Student: What surface does this nanobody cover? Its target is the BP74 N-terminal domain-containing protein from Longispora.

Target: MIGFKKLAAVATLGTSMALVAFSGPANADGGVHATNYVATFSNGTTQFKVRLVDADDVAAAYKNLNTPAGQSRTIINGKIVRNGGVDFYNSPYTWHLDPNDLAFVDMATEVCDADPRDVENGTITSDRYCPWHQKVIKIEQVAI

Starting design: EVQLVESGGGLVQAGGSLRLSCVASGITGGLKTMAWYRQPPGNERDWVATIPGGDSFYADSVKGRFTVSRDNAKNTLYLQMNSLEPEDTATYYCWDEDRDIWGQGTLVTVSS

In silico complex, binder last:
Amino acid sequence: MIGFKKLAAVATLGTSMALVAFSGPANADGGVHATNYVATFSNGTTQFKVRLVDADDVAAAYKNLNTPAGQSRTIINGKIVRNGGVDFYNSPYTWHLDPNDLAFVDMATEVCDADPRDVENGTITSDRYCPWHQKVIKIEQVAI
Amino acid sequence: EVQLVESGGGLVQAGGSLRLSCVASGITGGLKTMAWYRQPPGNERDWVATIPGGDSFYADSVKGRFTVSRDNAKNTLYLQMNSLEPEDTATYYCWDEDRDIWGQGTLVTVSS
Repeated sequence: MIGFKKLAAVATLGTSMALVAFSGPANADGGVHATNYVATFSNGTTQFKVRLVDADDVAAAYKNLNTPAGQSRTIINGKIVRNGGVDFYNSPYTWHLDPNDLAFVDMATEVCDADPRDVENGTITSDRYCPWHQKVIKIEQVAI
Repeated sequence: EVQLVESGGGLVQAGGSLRLSCVASGITGGLKTMAWYRQPPGNERDWVATIPGGDSFYADSVKGRFTVSRDNAKNTLYLQMNSLEPEDTATYYCWDEDRDIWGQGTLVTVSS
């Protein structure tokens, strides 16, 4: 559960105080904003794609992409959503990870470690997917 | 053919600032995703920052100190480096991700 990365709040009100504007992205950590990035994951044999809408997730994806060989790499862990409609960014699969319920984590259990084809055919019993050996190989900014 | 040329490297004392430039020539279609990497002496190449458009993303070690930017009219990528530390000593490379082309690098040395 990765509730912290999905906070979207600009709390205003109460007294007649001026709104505190958030500064630019380099030092700001108070804004939730929509982004349209897609990360491609691969283990060398199979691939899948993940839509990233949270700036912290995009940053974590770039960190994953750029983790040197021999160093510990984070694992994506996300909630599986099925029946994604006609706008398939994760072709050929009909499932995708929920862009609002995913994170890059240091460790994940074996229960959600699977081949992306096993998510498709229902072999995985978890409602989350956390492949241990899939790493980011490409990140693209996309139009919706 | 596309070429990337970095400049602006040099010797600077800890706490100082330096601005790197990367000029892309031979580009058709303009800059897309561009990045800065660095290679410390005797080590592997490390990611510094990526700018896929109007957004920018940074390695944890430089976040808050370095700023990547671009001038699309000049096909030029910049890296503003502030509060430099001896650990920032490296050869800095720009990378055109879409074309998979690297520059030859510019050396930054940060003395204590």

Tutor: Mainly a helical face bearing target V58, A59, Y62 and K63, flanked by Y37 on a strand and N66 in a loop. The binder meets it with CDR2 and framework residues, numbered sequentially here rather than by an antibody scheme. Every structure and outcome we discuss is computed, not measured.

Student: What does S56T, in CDR2, do to binding?

Tutor: Nothing notable; predicted binding holds steady. The pose shifts, but neither serine nor threonine keeps a lasting contact with the target. The starting design remains the incumbent, our best so far.

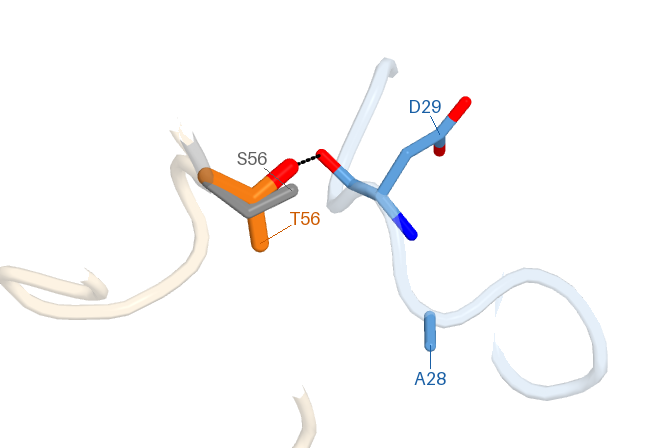
S56T near target A28 and D29, with the old side chain gray, the new one orange and target residues blue. In every panel, a dashed line is a polar contact in that particular model; the text counts only contacts that most of the models share.

Student: True or false: D55T would outperform the incumbent.

Tutor: False, it is predicted to underperform badly. Binder D55, in CDR2, hydrogen-bonds to target Y37 and rests against it. With threonine, no reliable pose emerges. The carboxylate probably accepts that bond in a way a short, neutral side chain cannot.

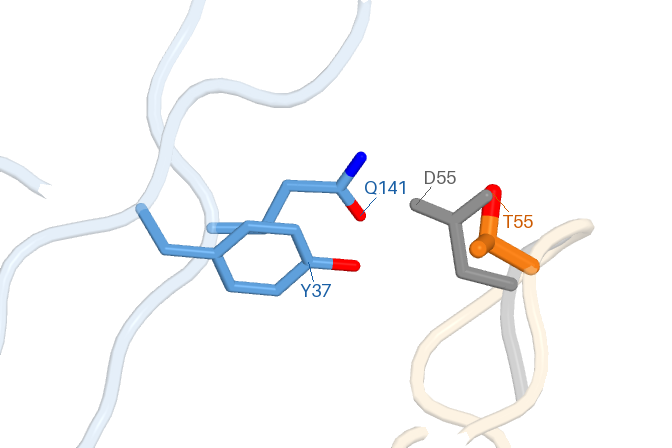
D55T with target Y37 and Q141.

Student: So if I introduce F57W, does binding go down?

Tutor: Yes, predicted binding drops. This CDR2 phenylalanine nestles among target Y37, V58, A59 and Y62, whereas the tryptophan variant cannot be placed with confidence. Its larger ring may not fit that hydrophobic patch.

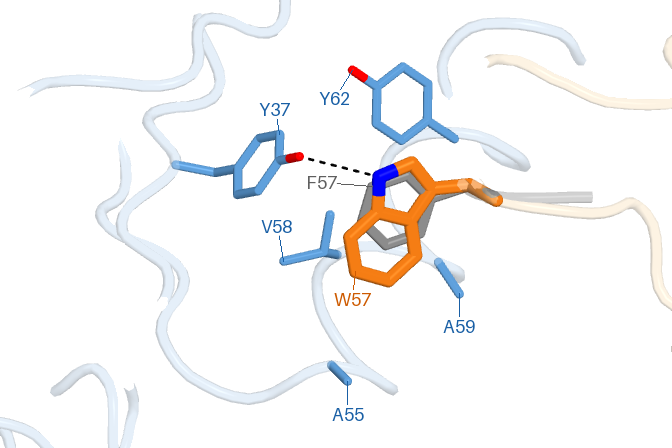
F57W with target Y37, A55, V58, A59 and Y62.

Student: Would G54E be a stronger or a weaker candidate?

Tutor: Stronger, the predictions suggest, and it becomes the incumbent. Neither residue at this CDR2 position holds a steady target contact. The pose moves and binder P52 loses touch with target Y62, so contacts don't explain the gain. Replacing glycine might restrain the loop.

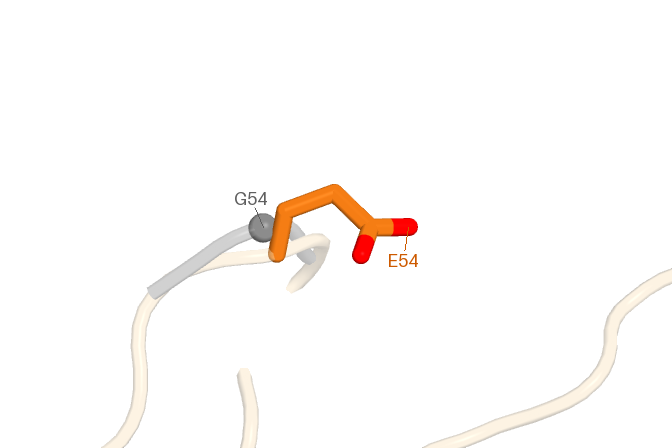
G54E, with no target residue close enough to draw.

Student: Explain whether T33V gains or loses affinity against the incumbent.

Tutor: It loses predicted affinity, so threonine stays. Valine swaps this CDR1 residue's hydroxyl for a methyl. The pose shifts, but neither side chain engages the target consistently, leaving the cause unclear.

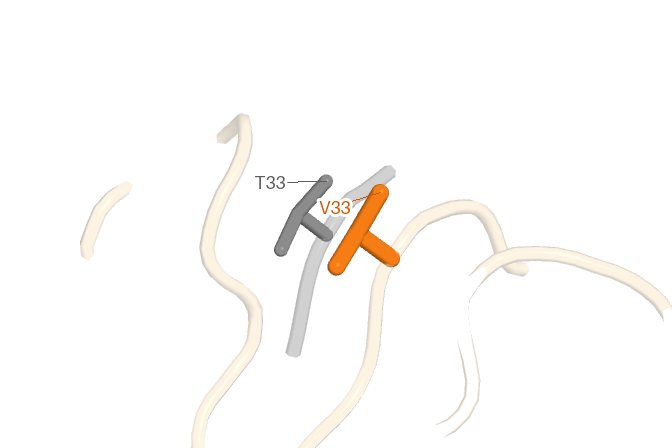
T33V, with no target residue within drawing range.

Student: What does G29S/S56T do to binding?

Tutor: It strengthens predicted binding, and both edits join G54E in the incumbent. Neither position 29 in CDR1 nor 56 makes a steady contact before or after, though the pose adjusts and binder P52 regains target Y62. S56T was neutral earlier, but without G54E, and G29S has no step of its own, so neither gets sole credit.

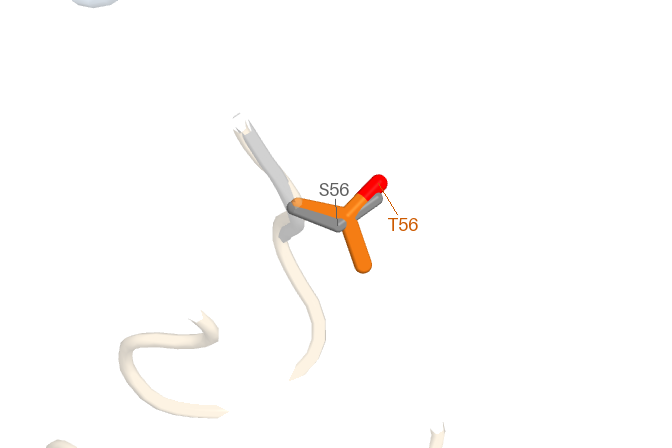
S56T from the paired edit, with no target residue near enough to show.

Student: True or false: E97Q, in CDR3, would outperform the incumbent.

Tutor: True, by a wide predicted margin, so it is carried forward. Glutamate only grazes target I139, while glutamine hydrogen-bonds to its backbone. An amide can donate a hydrogen bond where a carboxylate cannot, which plausibly explains the difference.

The binder also resettles. Its E44 reaches target Q71, its F57 adds target A55, and its W47 trades target N66 for A59. The salt bridge from binder D60 to target K63 disappears.

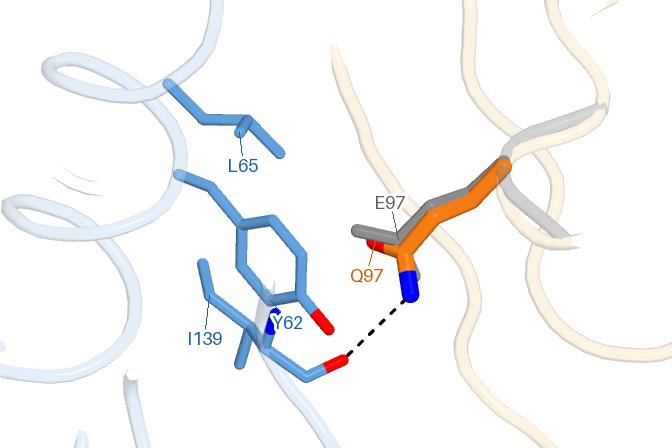
E97Q with target Y62, L65 and I139.

Student: So if I introduce P52F, does binding go down?

Tutor: Yes, steeply in the prediction. This CDR2 proline lies against target Y37 and Y62, and phenylalanine leaves no trustworthy pose. It may crowd the tyrosines, or the loop may need proline's rigidity.

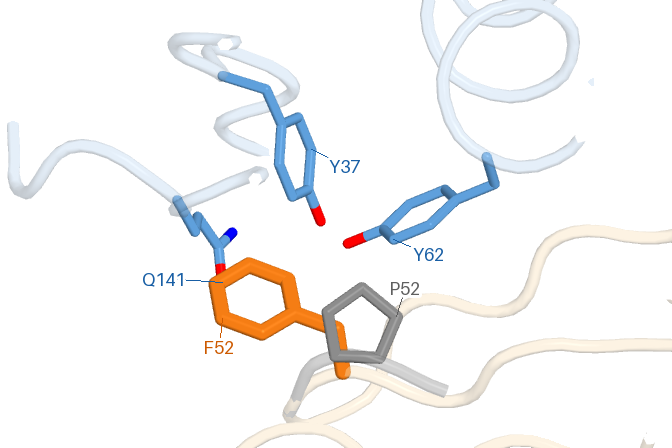
P52F with target Y37, Y62 and Q141.

Student: Would Q97L be a stronger or a weaker candidate?

Tutor: Much weaker, it seems from the model, with no convincing placement. Leucine's side chain cannot make glutamine's hydrogen bond to the backbone of target I139. Hydrophobic bulk is apparently no substitute, even beside an isoleucine.

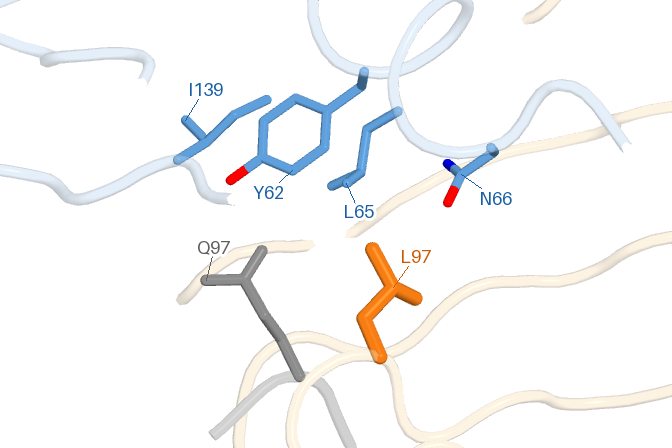
Q97L with target Y62, L65, N66 and I139.

Student: Explain whether W95L gains or loses affinity.

Tutor: It loses a great deal of predicted affinity. In the incumbent, this CDR3 tryptophan leans on target L65 and N66. Leucine holds neither, probably lacking the reach and breadth. The pose slips too: binder W47 returns to target N66, and the contacts gained with target Q71, A59 and A55 through E97Q are lost.

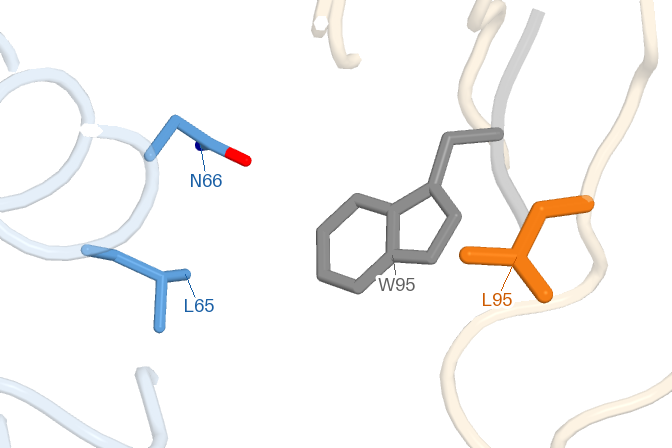
W95L with target L65 and N66.

Student: What does D55Y do to binding?

Tutor: It greatly weakens predicted binding. Binder D55 now hydrogen-bonds to both target Y37 and Q141, and tyrosine yields no dependable pose. Since threonine also fares poorly, the site seems to want a compact carboxylate rather than just any polar group.

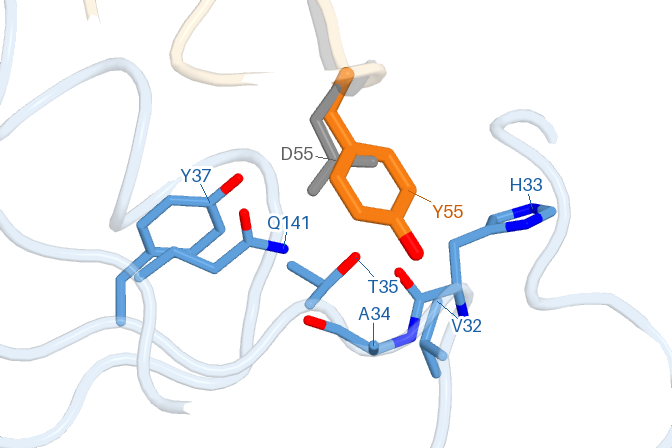
D55Y with target H33, T35, Y37 and Q141 among its neighbors.

Student: True or false: E54G/Q97E would outperform the incumbent.

Tutor: False, it is expected to fall far short. Position 54 has no steady contact either way, while 97 goes from bonding with the target I139 backbone to merely brushing that residue. The contact changes seen with E97Q reverse, restoring the salt bridge between binder D60 and target K63. That points toward position 97, though this step cannot separate the two reversions.

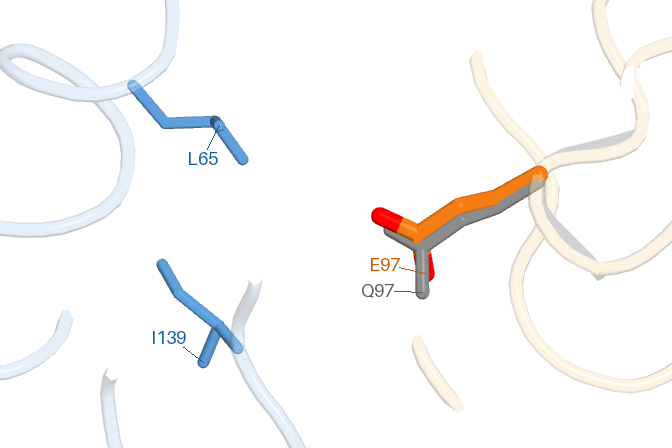
Q97E from the double reversion, with target L65 and I139.

Student: So if I introduce F57M/Q97H, does binding go down?

Tutor: Yes, predicted binding falls sharply, and the pose becomes uncertain. Flexible methionine replaces a ring touching target Y37, A55, V58, A59 and Y62, while histidine may not reproduce glutamine's bond to target I139. Either edit, or both, could be responsible.

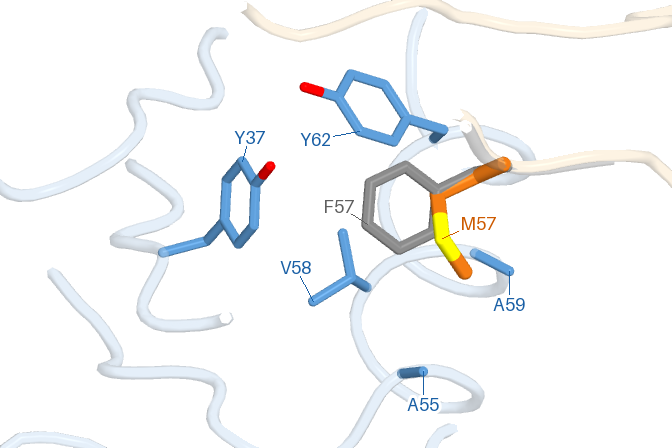
F57M from the paired edit, with target Y37, A55, V58, A59 and Y62.

Student: Would T33L be a stronger or a weaker candidate?

Tutor: Far weaker, as modelled. Binder T33 now just skims target Y62, and the leucine variant finds no credible pose. Crowding is possible, but similarly sized valine also does worse than threonine, so the hydroxyl may matter in a way the contacts don't reveal.

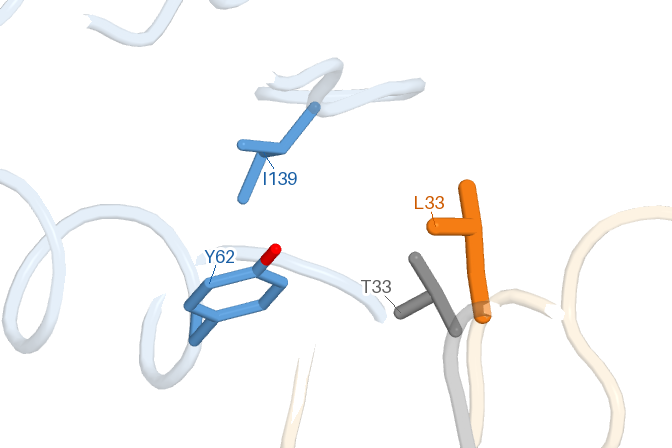
T33L with target Y62 and I139.

Student: Explain whether T50W gains or loses affinity.

Tutor: It loses predicted affinity heavily. Binder T50, in CDR2, sits against target Y62, and with tryptophan no clear pose forms. There is probably too little room for the double ring.

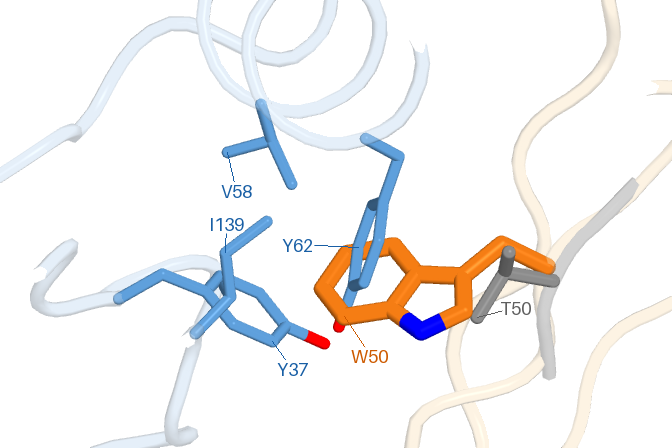
T50W with target Y37, V58, Y62 and I139.

Student: Which design comes out best, then?

Tutor: The one carrying G29S/G54E/S56T/E97Q. It is predicted to bind far better than the start, with a confidently modelled interface.

Final design: EVQLVESGGGLVQAGGSLRLSCVASGITSGLKTMAWYRQPPGNERDWVATIPGEDTFYADSVKGRFTVSRDNAKNTLYLQMNSLEPEDTATYYCWDQDRDIWGQGTLVTVSS

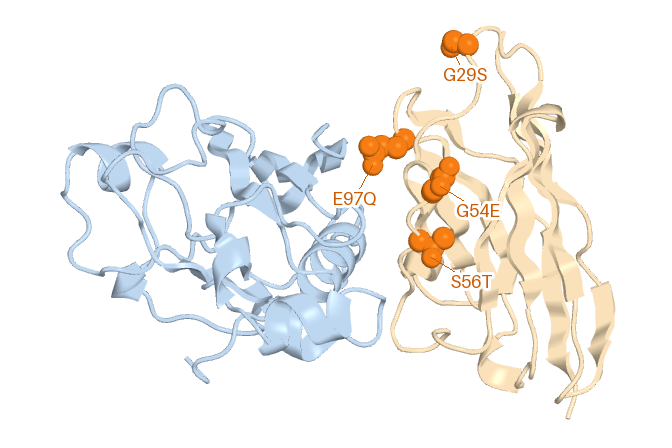
The whole final complex, with the target pale blue, the binder pale orange and side chains that differ from the start as orange spheres.

Student: What does this target want from a binder?

Tutor: The predictions favor close-fitting side chains around target Y37 and Y62: binder F57 on the hydrophobic patch, with compact T50 and P52 alongside. They favor aspartate at binder 55 for target Y37 and Q141, a neutral amide at 97 for the I139 backbone, and tryptophan at 95 over L65 and N66.

The framework contributes too, though no edit probes it. Binder W47 covers target A59, Y62 and K63, and binder Y37 hydrogen-bonds to target N66. Binder D46 bonds to target Q71, while E44 touches P68 and Q71. S29, E54 and T56 are retained without steady contacts.

The predictions argue against extra bulk at binder 50, 52 or 57, replacing D55, shrinking W95, glutamate or leucine at 97, and swapping T33 for a purely hydrophobic residue.